An arginine, the first of an adjacent pair on a β-strand, is a landmark of this site on UDP-2,3-diacylglucosamine hydrolase, an enzyme of lipid A synthesis in Gammaproteobacteria. The binder is a 63-residue miniprotein.

Target sequence: MATLFIADLHLCVEEPAITAGFLRFLAGEARKADALYILGDLFEAWIGDDDPNPLHRQMAAAIKAVSDSGVPCYFIHGNRDFLLGKRFARESGMTLLPEEKVLELYGRRVLIMHGDTLCTDDAGYQAFRAKVHKPWLQMLFLALPLFVRKRIAARMRANSKEANSSKSLAIMDVNQNAGSQCDGKNIRCNG

Starting binder sequence: MIVVEINPNGVVVSSDNSEVTVEFDDKDDELDLDVTLSDDDGDFTVRLRYDKKKGLLFLEISA

In silico complex, binder last:
Amino acid sequence: MATLFIADLHLCVEEPAITAGFLRFLAGEARKADALYILGDLFEAWIGDDDPNPLHRQMAAAIKAVSDSGVPCYFIHGNRDFLLGKRFARESGMTLLPEEKVLELYGRRVLIMHGDTLCTDDAGYQAFRAKVHKPWLQMLFLALPLFVRKRIAARMRANSKEANSSKSLAIMDVNQNAGSQCDGKNIRCNG
Amino acid sequence: MIVVEINPNGVVVSSDNSEVTVEFDDKDDELDLDVTLSDDDGDFTVRLRYDKKKGLLFLEISA
């Protein structure tokens, strides 16, 4: 009798070992849980639920199998997959949760969240986060044809890798000014 | 993969290939527990913070 929490898998077609590990978890431990919570950054990148990437279909089916086995599955958005929407939730059987959620588990109250809101001392990241979370900007981006969205996403990944890939990962991890002890200079994303 | 389990007895953090560091701080109004799992791929931190007045357990997972 247990509730399971995972996060920050950064699934992508380039890292099949991560995908294989997740599939083993879904076929095993997850089936025995009272519930499964995915606290963000399940995918390395997400450009819309209409992306035909076969990894997305495979993961939706695998998560759906857990949900169909009687284990409710929940998702909180992260930095990389904040555009994950209702179509994928329906296909995977996941319930989308708000940015923060209070749970009552085994007589205790537990606040769950993705940790990216803790990076408040980096003005560049907070400005970027504020921009991409504006509903009208997300709606505009999703209204673009898929091939345009793919080109924009590919350009953003190339720029991040070339100029600031290490710095971007540190910025997205944790923020020391949000009441948690976190050195932005020394913080890295864990997979 | 790192998995955080909550069960009636407490919280379990598990990983196959991580070095585990636990930091504990018992303050007047809260208990702070940071579990850092470190390996060649980097650090992964689970923060548990218990607010003694509100009876609320904070669970934060960051990479």

All structures and outcomes here are computed, and none has been checked by experiment. Each mutant is made from, and compared with, the template, meaning the best design so far. Changes are always in the binder. The first template is the starting design, which has no reliably modelled position on the target.

What does P8→K + E60→R do to complex formation with the target?

Prediction: Complex formation is favoured, and this mutant becomes the template. The binder now takes up a defined position. The backbone of K8, in a loop, hydrogen-bonds to target R108, while R60, on strand 6, lies against target G115. Removing proline frees the backbone, and replacing glutamate with arginine reverses a charge. Either could help, but their effects cannot be separated.

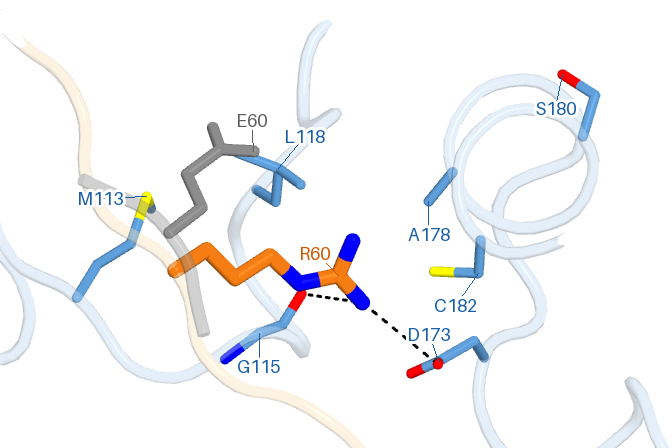
E60→R near target M113, G115 and L118, with the old side chain gray, the new one orange and target residues blue. Only one of the repeated predictions is pictured each time, with dashes for its possible hydrogen bonds; the text counts only contacts that most of the models share.

Is binding to the target diminished in the F58→L mutant?

Prediction: No, it is essentially undiminished, and the template stays. On strand 6, F58 rests against target L111. Leucine keeps that contact and reaches target M113, although binder L56 loses touch with target V110. An aromatic ring seems unnecessary on this hydrophobic patch.

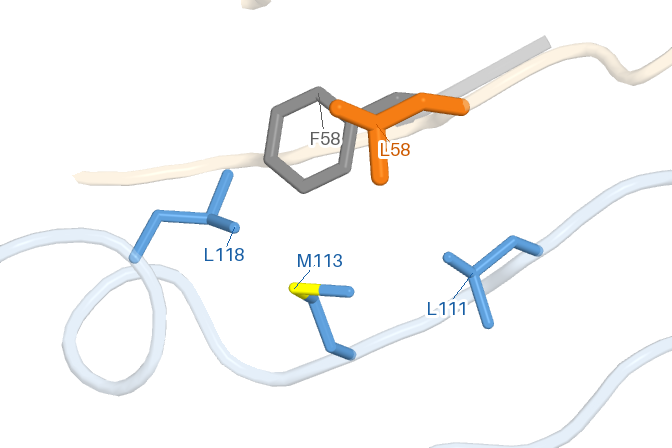
F58→L beside target L111, M113 and L118.

Would the R47→K mutant be a stronger or a weaker candidate for binding the target?

Prediction: Neither; it seems equivalent, so R47 is retained. This strand 5 arginine only grazes target L118. Lysine preserves the positive charge and makes no lasting contact. The binder shifts, but there is apparently little to lose here.

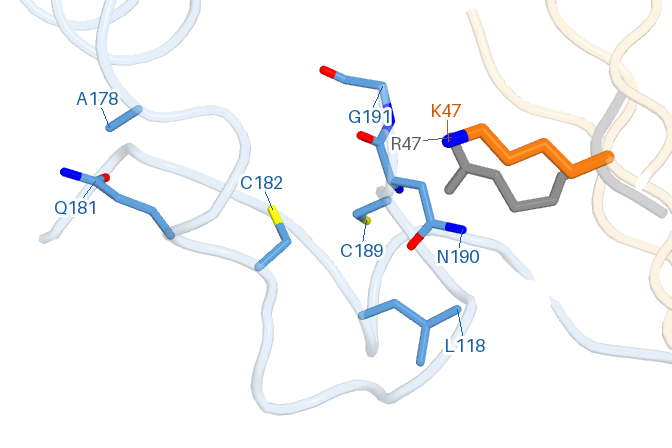
R47→K with target L118, Q181, C182 and N190.

Would F44→Y be a step backward for this binder?

Prediction: No, a step forward, and Y44 enters the template. F44, on strand 5, leans on target D8, whereas tyrosine only brushes it. The added hydroxyl may suit this polar loop better than a bare ring, though the contacts at this stage do not account for the gain.

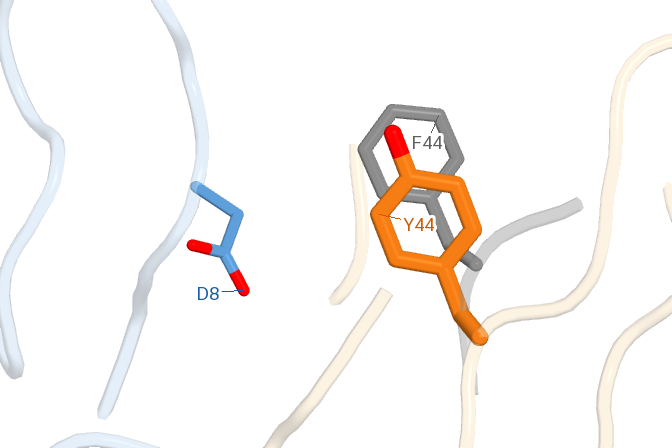
F44→Y beside target D8.

How should the L59→M mutant rank against the template in binding the target?

Prediction: Below the template, which is kept. L59, on strand 6, sits against target F5 and I112 and pairs its backbone with target L111. Methionine keeps the pairing and the F5 contact but loses I112. The binder moves, and its L56 parts from target L111. Branched leucine probably fits this hydrophobic spot better than a longer, more flexible chain.

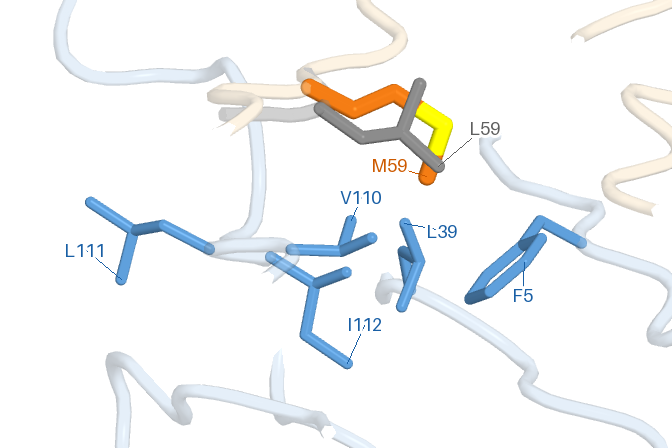
L59→M among target F5, L39, L111 and I112.

What effect does M1→K + E5→Q have on complex formation?

Prediction: Complex formation is strongly disfavoured, and neither change is kept. The model can no longer place the binder reliably. In the template, the terminal M1 nestles against target L9 and F25, while E5, on strand 1, touches target A2 and L4 close to the like-charged E29. Glutamine should ease that repulsion, so a charged lysine on a hydrophobic surface is the likelier culprit, although neither change is tested alone.

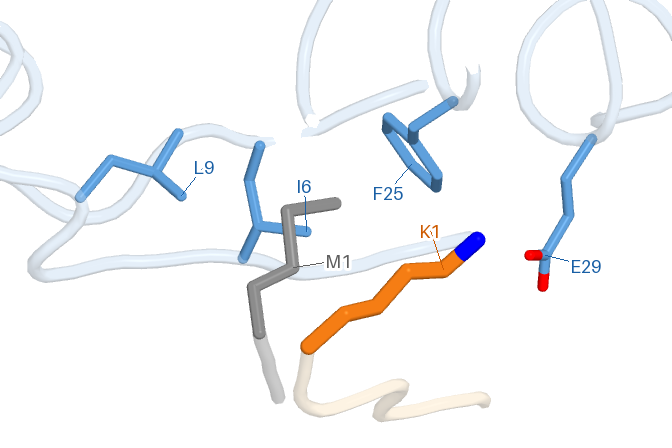
M1→K, laid onto the template's pose, near target I6, L9 and F25.

Does K8→E diminish binding to the target?

Prediction: Yes, it is diminished, so K8 stays. The loop's backbone hydrogen bond to target R108 disappears, and glutamate only skims target Y106 and R108. A new contact between binder M1 and target F22 does not compensate. An acid near an arginine looks attractive, but no salt bridge forms, and the lost hydrogen bond may matter more.

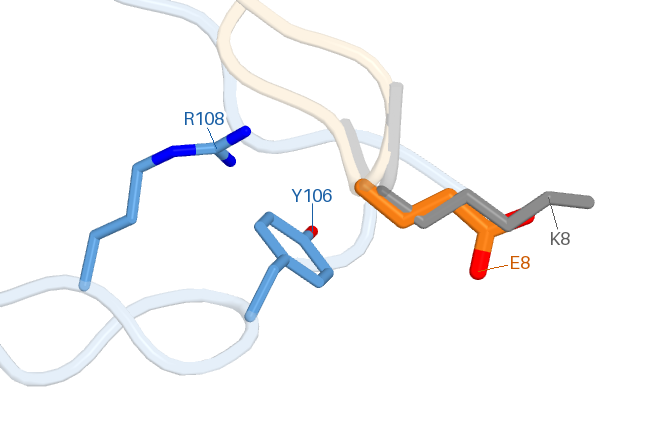
K8→E beside target Y106 and R108.

Is the N7→A + F58→M mutant a stronger or a weaker binding candidate?

Prediction: Weaker, it seems, and the template stands. At the end of strand 1, alanine still touches target A2 but lacks the backbone hydrogen bond that N7 makes to target R108. F58 covers target L111 and M113 in this template, whereas methionine reaches only L111. As the binder shifts, its I6 also leaves target Y106 and its R60 leaves target G115. Either change could be responsible.

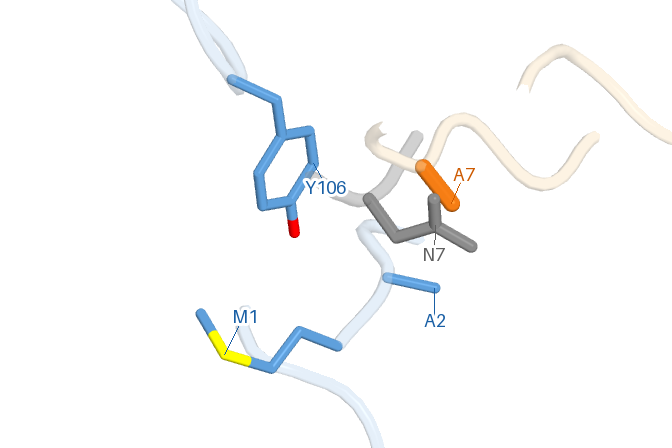
N7→A near target M1, A2 and Y106.

Would V3→A + V4→I set this binder back?

Prediction: Yes, binding worsens sharply, and both valines are retained. The mutant has no dependable docked position. On strand 1, V3 fits against target L4, I6 and F25, while V4 pairs its backbone with target F5. Alanine offers less hydrophobic surface and favours strands less than valine does, which plausibly explains the loss, but the bulkier isoleucine may contribute.

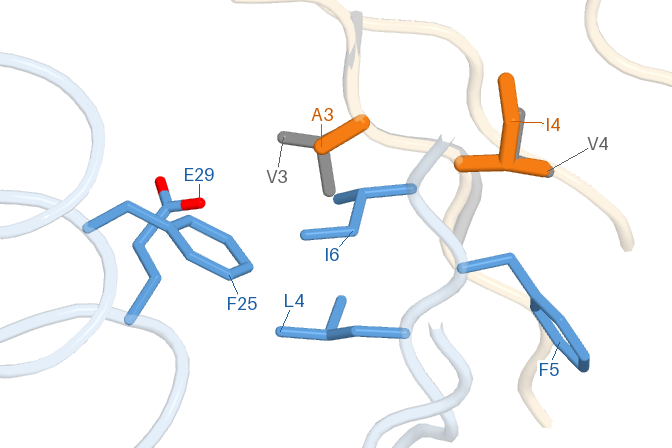
V3→A + V4→I with target L4, F5, I6 and F25.

Where does the D43→V + A63→Q mutant rank against the template?

Prediction: Above it, and both changes are carried forward. The terminal A63 simply touches target D8; Q63 keeps that contact and adds a hydrogen bond from its own backbone. Binder M1 also gains contact with target I6 and F22. Position 43, on strand 5, has no persistent partner before or after, but valine removes a charge and may steady the strand, so the credit cannot be assigned.

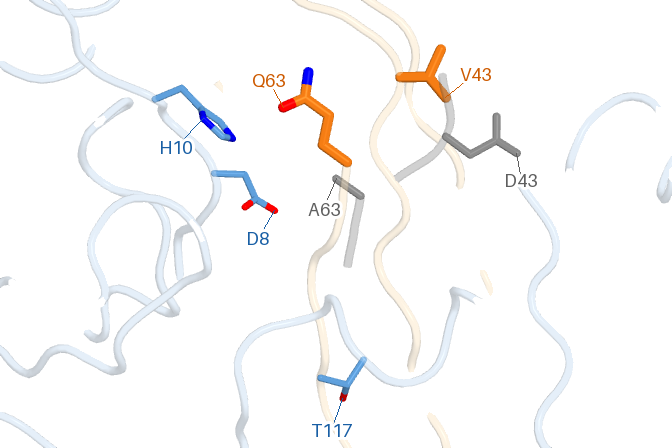
D43→V + A63→Q, with target D8, H10 and T117.

How does N7→D + K54→L affect complex formation?

Prediction: Complex formation is heavily disfavoured, and the template is unchanged. Position 7 still touches target A2 and hydrogen-bonds through its backbone to target R108. Loop position 54 likewise keeps its backbone bond to target R109. The binder shifts and its F58 loses target M113, but the contacts do not explain so large a drop. Both changes make the binder more negative, which may play a part.

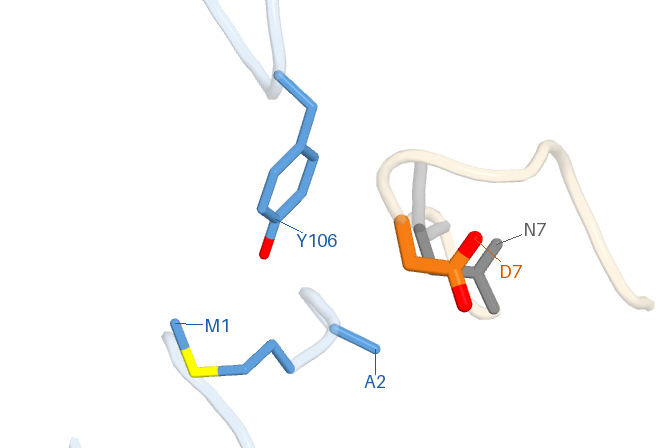
N7→D near target M1, A2 and Y106.

Is binding diminished in the E5→R + Q63→L mutant?

Prediction: Yes, diminished, and neither change is adopted. Arginine turns the like-charge encounter with target E29 into a salt bridge and still touches target L4, but gives up target A2. L63 stays against target D8 without the backbone hydrogen bond of Q63. The binder shifts, and its M1 loses target I6. Leucine may be a poor neighbour for an aspartate, and the salt bridge does not rescue the pair.

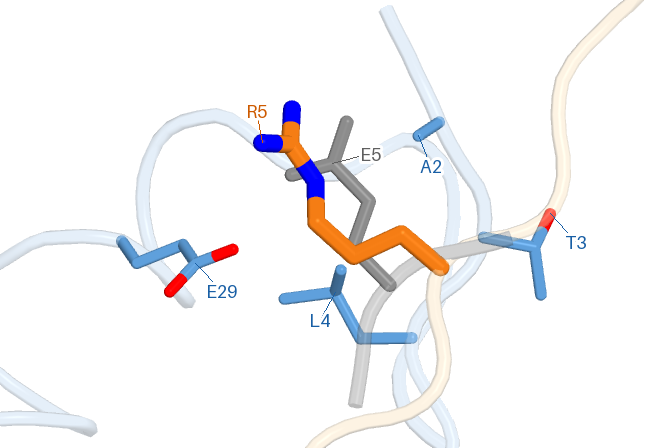
E5→R with target A2, L4 and E29.

Would F58→G make a stronger or a weaker candidate?

Prediction: Weaker, it seems, so F58 remains. Glycine has no side chain to cover target L111 and M113, and keeps only a faint contact with L111. Binder M1 also loses target I6. Since leucine is tolerated here, the position appears to need hydrophobic bulk. Glycine may also loosen strand 6.

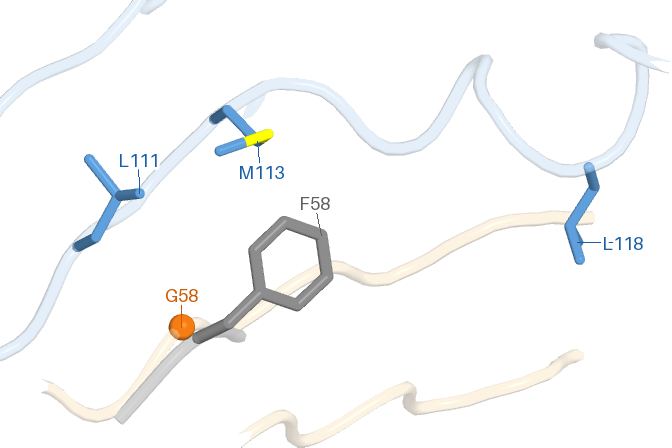
F58→G beside target L111, M113 and L118.

Would D39→A be a step backward?

Prediction: No, a large step forward, and this mutant becomes the template. Neither aspartate nor alanine at this strand 4 position holds a contact with the target. The binder nevertheless repositions, and strand 3 engages: binder E19 and T21 pair their backbones with target N190 and R188, while binder V20 settles against target C189. The effect is presumably indirect. Removing a charge from an acidic stretch of the binder may let its sheet adopt a better-fitting shape.

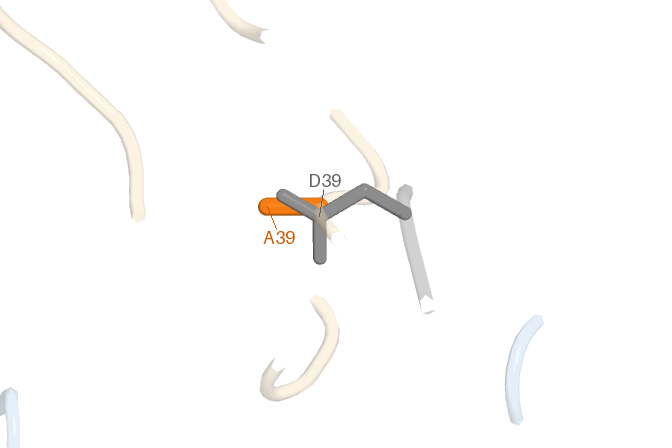
D39→A, with the old binder laid onto the new pose and no target residue close enough to draw.

How should L57→W + S62→Y rank against the template?

Prediction: Far below it, so both changes are dropped. On strand 6, tryptophan preserves the backbone pairing of L57 with target R109 and L111 and its contact with target V110, and adds target R108. Tyrosine extends the reach of S62 from target G115 to D116 and L118. However, the binder shifts. Its N7 and K8 gain backbone bonds to target R108, but its E19, V20 and T21 lose their hold on target R188 to N190. One or both bulky rings may push it out of alignment.

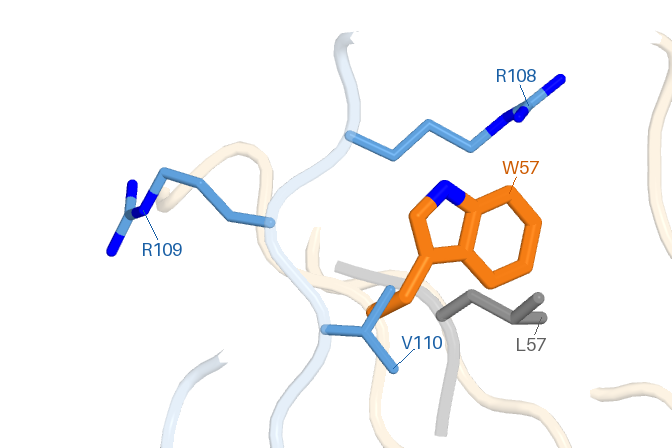
L57→W beside target R108, R109 and V110.

What does L59→M do to complex formation in the current template?

Prediction: Complex formation is strongly disfavoured, and L59 is kept. Methionine retains target F5 and the backbone pairing with target L111, but exchanges target I112 for L39. The binder moves, gaining backbone bonds from its N7 and K8 to target R108 while strand 3 lets go of target R188 to N190. Methionine loses I112 in both templates, which suggests that shape matters here as well as hydrophobicity.

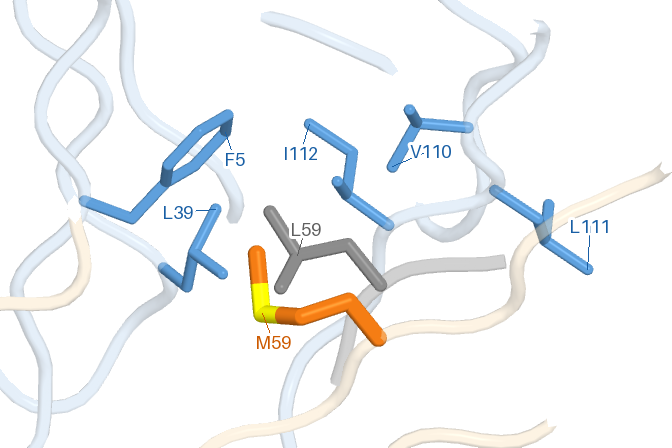
L59→M with target F5, L39, V110 and I112.

Does T21→I diminish binding to the target?

Prediction: No, it is about the same, and the template keeps T21. Isoleucine maintains the strand 3 backbone pairing with target R188 and also lies against that residue. Binder E19 gains a hydrogen bond and closer contact with target N190, while binder Q63 loses its backbone bond to target D8. Both side chains are β-branched and suit a strand, which may be what counts.

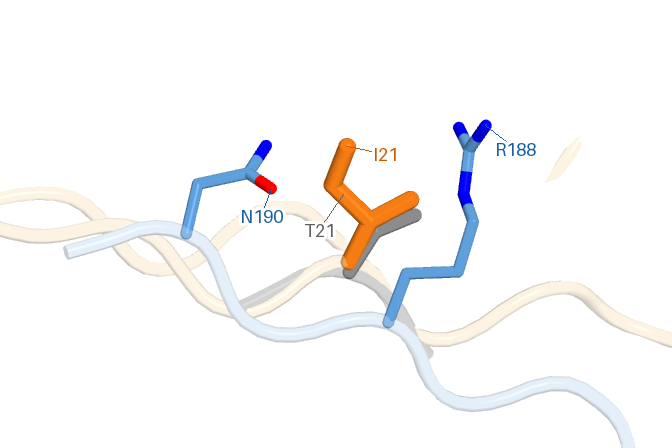
T21→I beside target R188 and N190.

The best design overall carries P8→K + D39→A + D43→V + F44→Y + E60→R + A63→Q. It is predicted to bind far better than the starting design, with a confidently modelled interface.

Final binder sequence: MIVVEINKNGVVVSSDNSEVTVEFDDKDDELDLDVTLSADDGVYTVRLRYDKKKGLLFLRISQ

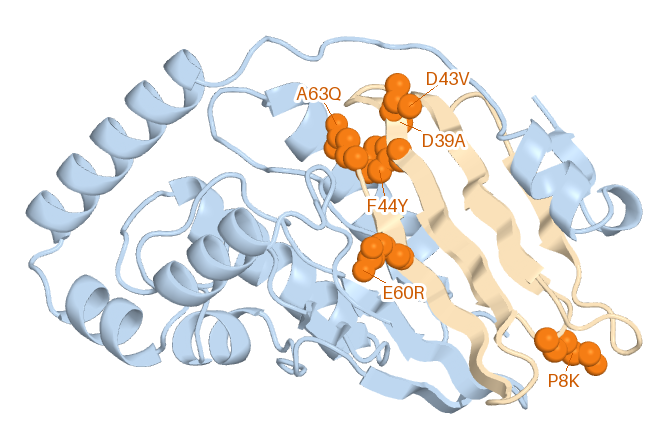
The final complex, with the target pale blue, the binder pale orange and side chains that differ from the start as orange spheres.

The predictions favour a binder that pairs its strands with the target's. Binder V4 and I6 pair with target F5 and T3, and binder L57, L59 and I61 with target R109, L111 and G115. Binder E19, T21 and E23 follow target N190, R188 and N186, with E23 also forming a salt bridge to R188.

Between these backbone bonds, the models favour well-fitted hydrophobic side chains: M1 and V3 against the target surface around F25, leucine at 59 against target F5 and I112, and phenylalanine or leucine at 58 over target L111 and M113. Polar groups appear to suit the target's D8 loop, where binder Y44 and Q63 both make hydrogen bonds in the final model. Alanine is much preferred to aspartate at binder position 39, while positions 21 and 47 tolerate the similar side chains tried.

The predictions argue against methionine at 59, glycine at 58 and glutamate at 8. With less certainty, because the changes come in pairs, they also discourage a charge at 1, a smaller side chain at 3, large rings at 57 and 62, and N7→D + K54→L. Extra local contacts offer little in these models when they come at the expense of strand pairing elsewhere.